# Substitutions in a nanobody against a YARHG domain-containing protein

Target, a YARHG domain-containing protein from Methylobacterium: MAAAASIVLAGTLPALAQSCDELWYQRNLIYKEAGYCFKTANAIRSFGNAGCRFDNQADVPLSARDRAEVDSIRSMERSMRCAP

Starting nanobody, numbered sequentially along its chain: QVQLQESGGGLVQPGGSLRLSCIASGRTSSIRNVGWFRQVPGKERTFVSGIRWSSGISYYVNSVKGRFTISRDRAKNTVYLQMNSLKPEDTAVYYCAARTGPILYDYWGQGTQVTVSS

Predicted starting complex, target first:
């Protein structure tokens, strides 16, 4: 019970547990929130299409912040060799 | 910085239910997502369920969908994982994690043990 919060600084390098599945969920959550109408069975099963507004991914109005986040996630998926 | 504390783990029979809690403190306004992960000894942590703090939109891996429900109480800075129809393969240490940056879950709790056994 003596452990102090200060012990976390060296061992807190970003989680090694980021998986292809988790990255896929994070990326598609951004599209879900922006109103994308998913086309694949997996995405529809995971997020649903209720209230979606955009049939084409290119038309989804992502903010600059959201676009940067999507690009970062896709870069990580590529480096981890996640399935397309 | 954000601090997370899990509670609610325990021993339960197959088919039973447990409710995990994750209380967040510190700079909780920086939280974008909260997620639950689980880890069986000798294996990597795996994602279970997540919730977007601002919108409340939740998502689940297929193996728990329909059985687990993630929710949040913004007034209490608390995220819950309601686990129903528990199976022996749900046995693991469950971790609450918060994402404050663009990709990675950067803050983690200490974990709470869930054991499903007859």
């Amino acid at each position: 019970m003596a452990a102090a919060a200060s012990i976390v600084l060296a061992g807190t390098l970003p989680a090694l547990a980021q998986s292809c599945d988790e990255l896929w969920y994070q990326r598609n959550l951004i599209y879900k929130e922006a109103g994308y109408c998913f086309k694949t069975a997996n995405a529809i099963r995971s997020f649903g299409n209720a209230g979606c507004r955009f049939d084409n991914q290119a038309d989804v109005p992502l903010s600059a912040r959201d676009r940067a986040e999507v690009d970062s996630i896709r870069s990580m998926e590529r480096s981890m060799r996640c399935a397309p | 910085q954000v601090q997370l504390q899990e509670s609610g783990g325990g021993l339960v029979q197959p088919g039973g239910s447990l409710r995990l809690s994750c209380i967040a403190s510190g700079r909780t306004s920086s939280i974008r997502n909260v997620g639950w992960f689980r880890q069986v000894p000798g294996k990597e942590r795996t994602f279970v369920s997540g919730i977007r703090w601002s919108s409340g939109i939740s998502y689940y891996v297929n193996s728990v969908k329909g059985r687990f429900t993630i929710s949040r109480d913004r007034a209490k800075n608390t995220v819950y994982l309601q686990m129903n129809s528990l199976k022996p393969e749900d046995t693991a240490v469950y971790y609450c994690a918060a994402r404050t940056g663009p990709i990675l879950y950067d803050y983690w709790g200490q974990g709470t043990q869930v054991t499903v056994s007859s």

All structures and outcomes here are computed predictions, unverified by experiment.

1. R52A+Y59G+R99W replaces three interface residues of the starting binder, the first parent sequence. R52 and R99 form salt bridges with target E33 and E69, respectively, and Y59 rests on target Y25 and L29. Introduced together, the substitutions produce no net change in predicted binding and are not kept. The variant cannot be placed reliably, so this does not show that the old contacts are dispensable.

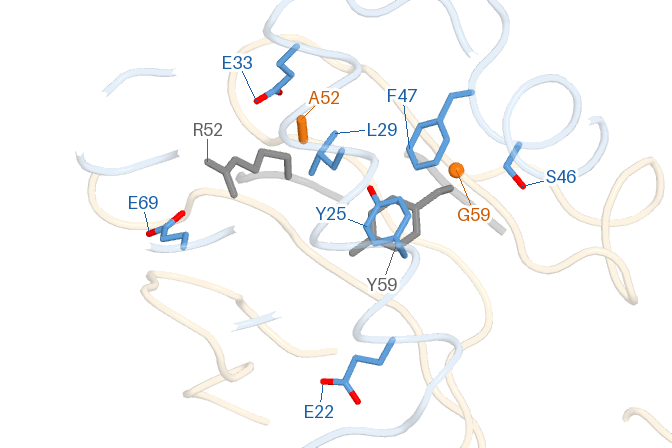
R52A+Y59G near target Y25, L29 and E33, with old side chains gray, new ones orange and target residues blue. The close-ups each come from a single predicted structure, whose polar contacts are dashed; the text follows the consensus of the predictions, so the two can differ.

2. N33Q lengthens a CDR1 amide that grazes target L29. Carrying it, the modelled complex appears about as stable as before, and the parent sequence stands. Q33 only brushes target Q26 and L29, so the extra reach seems to add little.

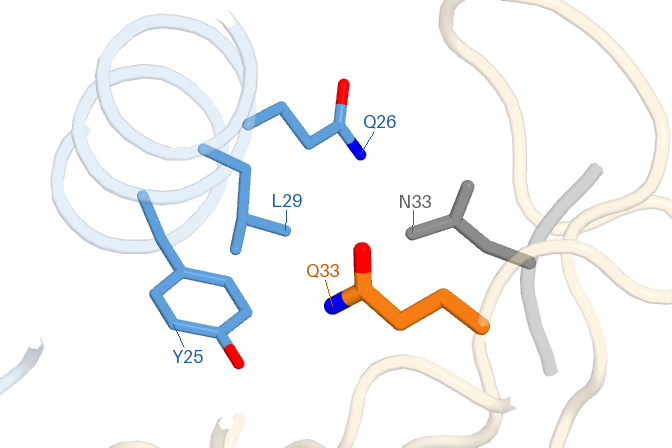
N33Q beside target Y25, Q26 and L29.

3. S58T+I103F changes a CDR2 serine with no steady contact and a CDR3 isoleucine that lies against target S72 and makes a backbone hydrogen bond with Q18. With this pair, the target is expected to be held about equally tightly, and neither is retained. F103 meets target S72 and I73, T58 grazes target S46, and binder Y59 gains a hydrogen bond to target Q26. These gains may merely offset the missing Q18 bond.

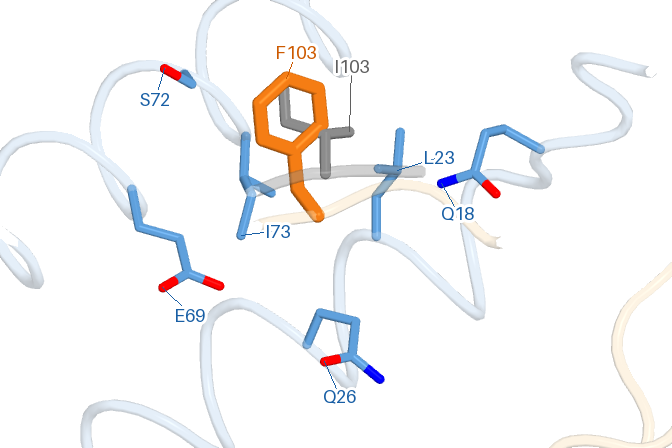
I103F near target Q18, S72 and I73.

4. Y59K+P102S replaces the CDR2 ring lying on target Y25 and L29, and a CDR3 proline that skims target Q26, E69 and I73. For this variant, predicted affinity declines, and it is dropped. No dependable binding geometry emerges to implicate either substitution.

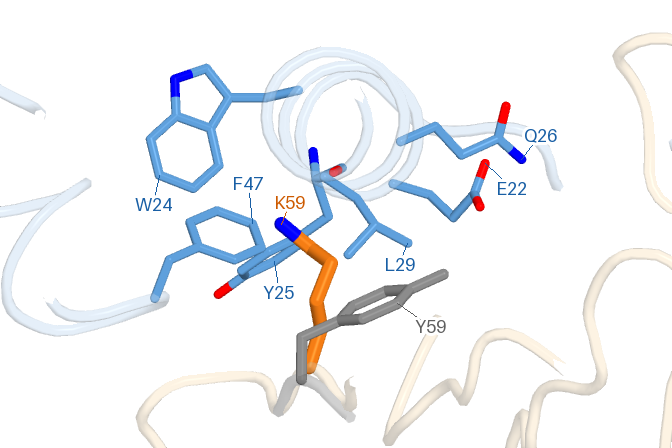
Y59K, overlaid on the parent's pose, near target Y25 and L29.

5. S55I+Y105F removes hydroxyls from CDR2 S55, which hydrogen-bonds to target E33, and CDR3 Y105, which lies against target Q18 and E22. This binder is a weaker predicted hit than the parent sequence and is set aside. Its contacts are uncertain, though an isoleucine side chain cannot donate a hydrogen bond, which may contribute.

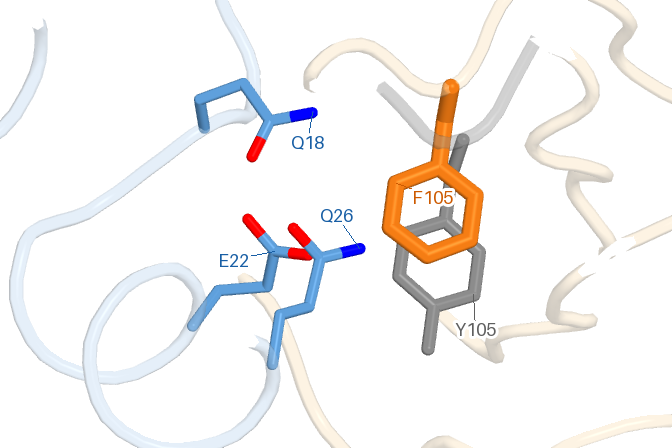
Y105F beside target Q18, E22 and Q26.

6. S55R+Y105K puts positive charges at the same two positions, next to target E33 and E22. Its basic effect is to reduce computed binding, and the parent sequence stays. The model gives no trustworthy arrangement, but nearby opposite charges are apparently not enough.

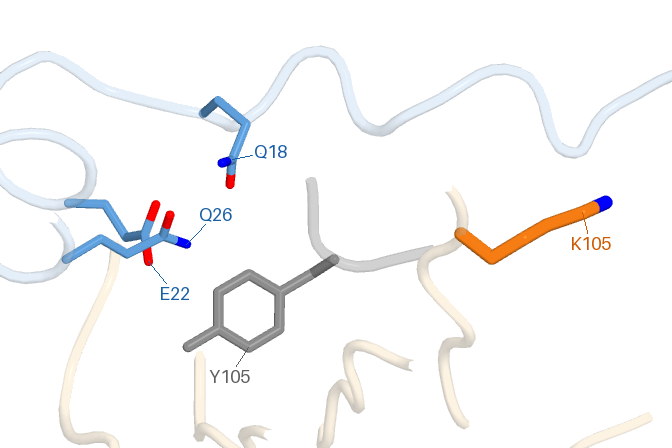
Y105K, overlaid on the parent's pose, near target Q18 and E22.

7. S55R+I57E+Y59F alters the serine bonded to target E33 and two CDR2 residues covering target L29. Introduced into the parent sequence, the set produces a predicted loss in binding and is discarded. The new contacts are unresolved, although a carboxylate beside leucine is one plausible cost.

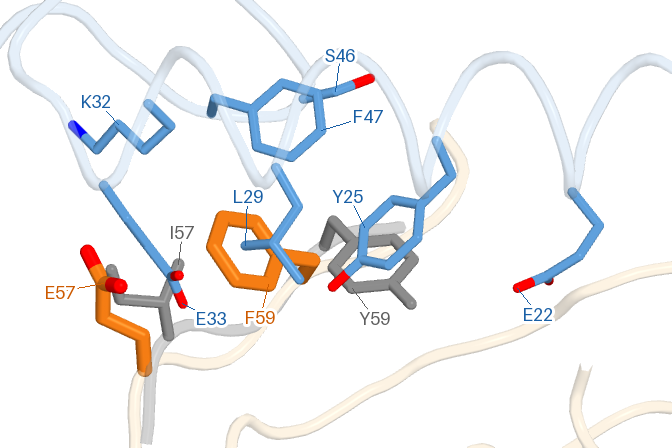
I57E+Y59F near target Y25, L29 and E33.

8. R32Y+P102K replaces the lightly engaged CDR3 proline and a CDR1 arginine that pairs with target E69 but sits close to target R65. Carrying both, the modelled complex appears more stable, and the variant becomes the parent sequence. Y32 lies against target R65 and hydrogen-bonds to it, binder I103 gains packing with target I73, and K102 has no steady partner. Relief of repulsion between the arginines is a likely contributor, though neither substitution is tested alone.

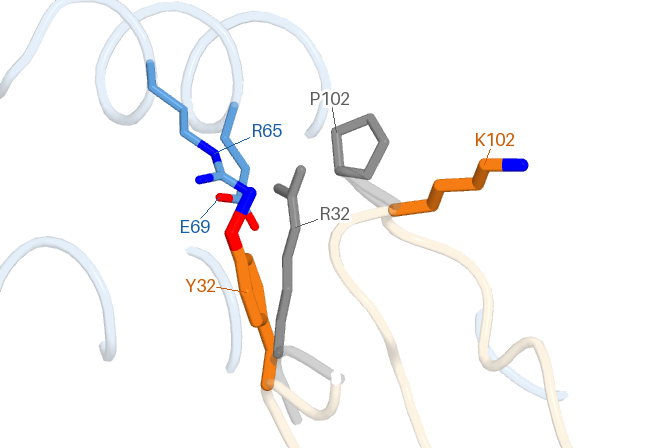
R32Y+P102K with target R65 and E69.

9. G50P puts a rigid ring in place of a CDR2 glycine that has no lasting target contact. With it, the target is expected to be held more tightly, and it is carried forward. P50 settles against target Y25 and the binder shifts. Its Y32 moves from target R65 to L29, its framework F47 moves from target Y25 to D21, and its R52 gains a backbone hydrogen bond with target Y25. Proline probably helps form a better seat for that tyrosine.

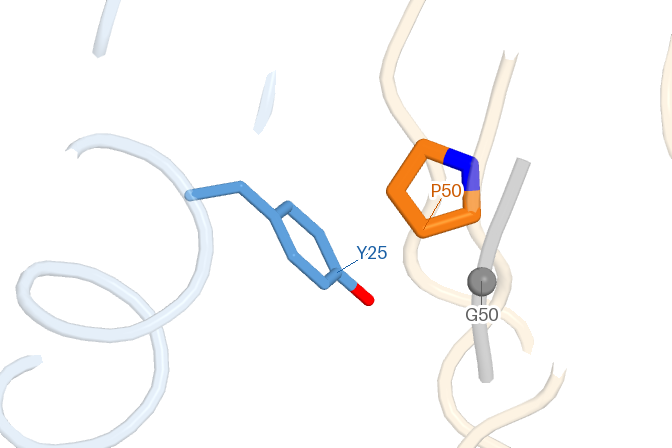
G50P beside target Y25.

10. N33M+I51W+I57W enlarges three binder residues around target Y25. N33 and I51 touch it lightly, while I57 makes a backbone hydrogen bond with it and rests on target L29, K32 and F47. Predicted affinity declines sharply, and the variant is dropped. Crowding is a reasonable guess, but there is no reliable structure to support it.

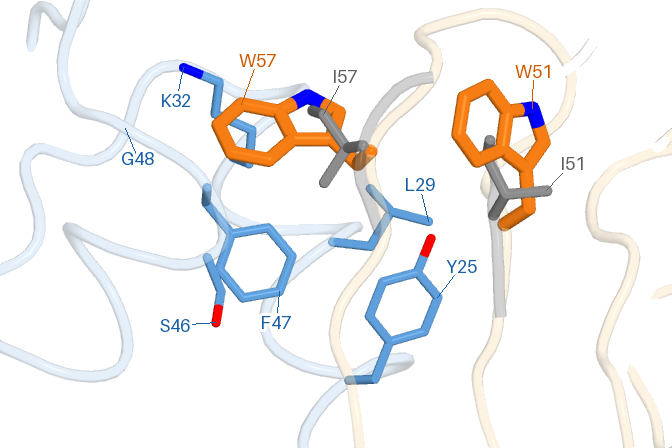
I51W+I57W, overlaid on the parent's pose, near target Y25, L29, K32 and F47.

11. I103R replaces the CDR3 isoleucine that now lies against target I73 and M76 and makes a backbone hydrogen bond with Q26. This binder is a stronger predicted hit and becomes the parent sequence. R103 only grazes target E69, while binder L104 gains packing with target Q18. Attraction to the glutamate may help, but these sparse contacts do not fully explain the gain.

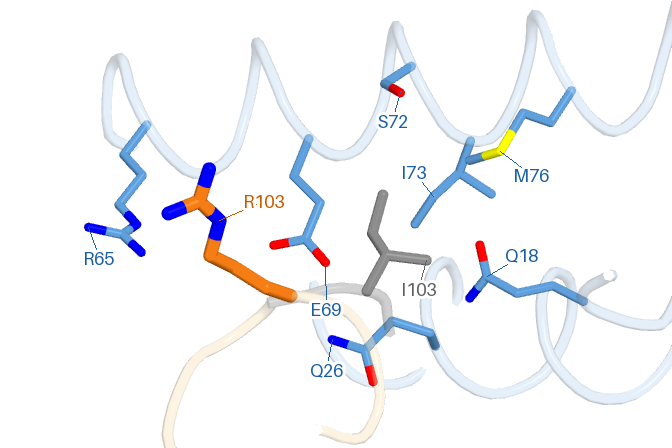
I103R among target Q26, E69, I73 and M76.

12. S58G removes a CDR2 side chain in only glancing contact with target Y25 and S46. Its effect is to reduce computed binding greatly, so serine stays. G58 still skims target Y25, but the binder shifts and its I57 loses its packing with target L29. Glycine's flexibility may unsettle the backbone that positions this neighbour.

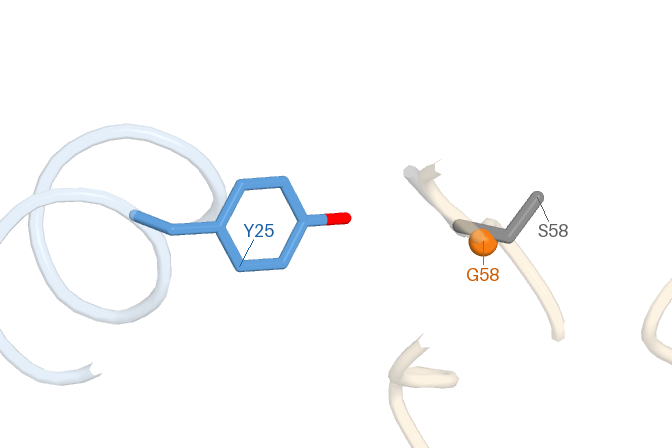
S58G near target Y25, with the parent overlaid on the variant's pose.

13. S58W+R103E+L104Y enlarges that serine, reverses the charge near target E69 and replaces the leucine resting on target Q18. Introduced into the parent sequence, the set produces a large predicted loss in binding and is discarded. With no credible placement, repulsion from target E69 and excess bulk both remain conjectures.

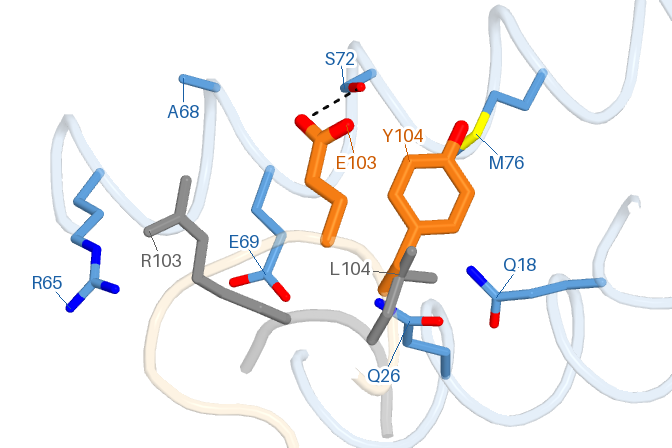
R103E+L104Y near target Q18, E69 and S72.

14. R99Q+G101T+L104I reworks CDR3, where R99 lies against and hydrogen-bonds to target Q26, G101 has no steady partner, and L104 meets target Q18. Carrying all three, the modelled complex appears more stable, and the variant becomes the parent sequence. Q99 keeps the hydrogen bond, while T101 and I104 make no lasting contact. Elsewhere, binder N33 gains packing and a hydrogen bond with target Y25, and binder R103 forms a salt bridge with target E69. The benefit may therefore be indirect, through a change in loop shape.

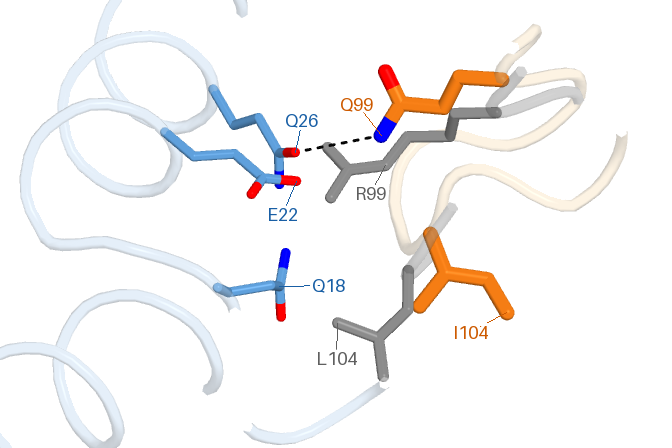
R99Q+L104I with target Q18, E22 and Q26.

15. N33S+Q99G+K102R shortens the residues bonded to target Y25 and Q26, and replaces a lysine that now pairs with target D66. With this set, the target is expected to be held far more weakly, and it is not adopted. S33 and G99 lose steady contact. R102 pairs with both target D66 and E69, and binder Y32 and R103 also gain contacts, but these additions seemingly cannot make up for the two missing amides.

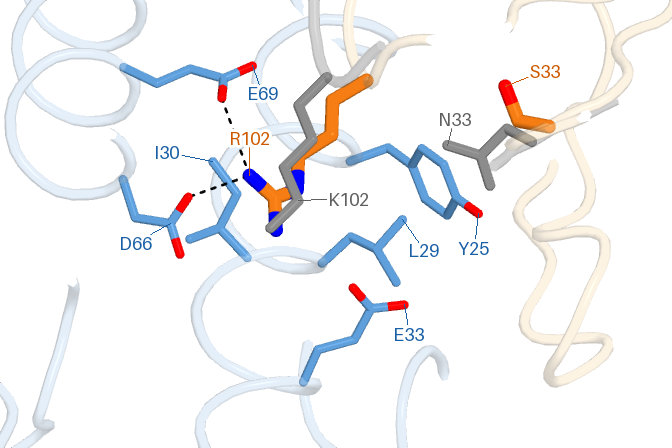
N33S+K102R near target Y25, I30, D66 and E69.

16. Y105K, now alone, replaces the CDR3 ring lying against target E22. Predicted affinity declines, and tyrosine is retained. K105 forms a salt bridge with target E22 and some packing appears elsewhere, but binder N33 loses its hold on target Y25. The ion pair probably fails to repay the loss of the ring and of that more distant contact.

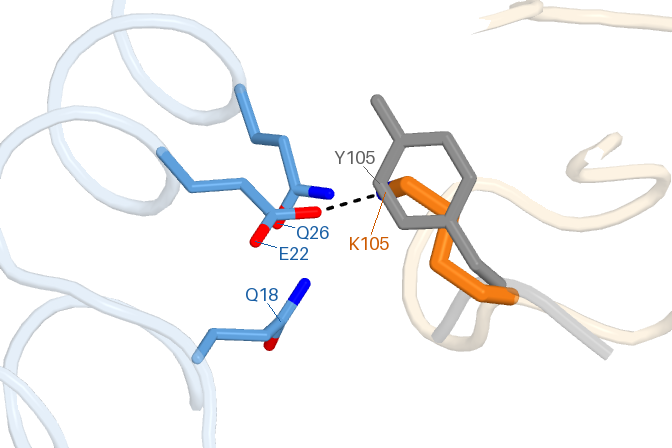
Y105K near target Q18, E22 and Q26, with the parent overlaid on the variant's pose.

The best design is variant 14, which carries R32Y+G50P+R99Q+G101T+P102K+I103R+L104I. Its interface is modelled with confidence, and it is predicted to bind far better than the starting nanobody.

Final sequence: QVQLQESGGGLVQPGGSLRLSCIASGRTSSIYNVGWFRQVPGKERTFVSPIRWSSGISYYVNSVKGRFTISRDRAKNTVYLQMNSLKPEDTAVYYCAAQTTKRIYDYWGQGTQVTVSS

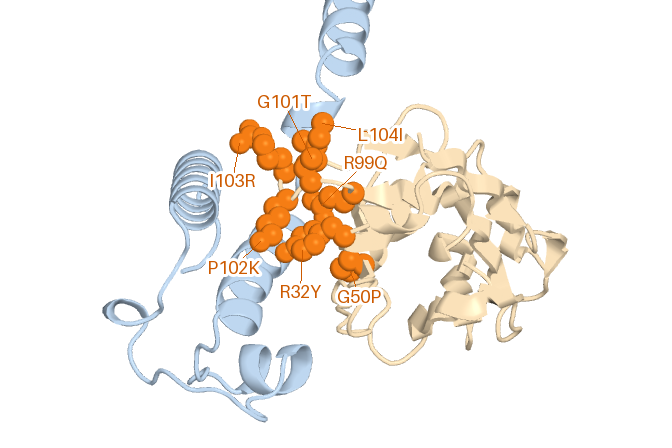
The whole final complex, with the target pale blue, the binder pale orange and side chains that differ from the start as orange spheres.

The predictions favor a binder that fits closely around target Y25 and its helix. Binder P50 and Y59 supply rings to pack against Y25, while the N33 amide and the R52 backbone supply hydrogen bonds. Binder Y32 and I57 offer nonpolar surface to target L29, a second amide at binder position 99 bonds to target Q26, and the binder's aromatic F47 and Y105 cover target E22. Around this core, basic binder residues R52, K102 and R103 pair with target E33, D66 and E69, respectively.

The predictions argue against glycine at binder position 58 and lysine at 105. Less certainly, because the evidence comes from combined substitutions, they disfavor arginine at 32, an acid at 57 or 103, and added bulk at 33, 51 and 57 together. Above all, they favor preserving the fit around target Y25 over trading it for another salt bridge.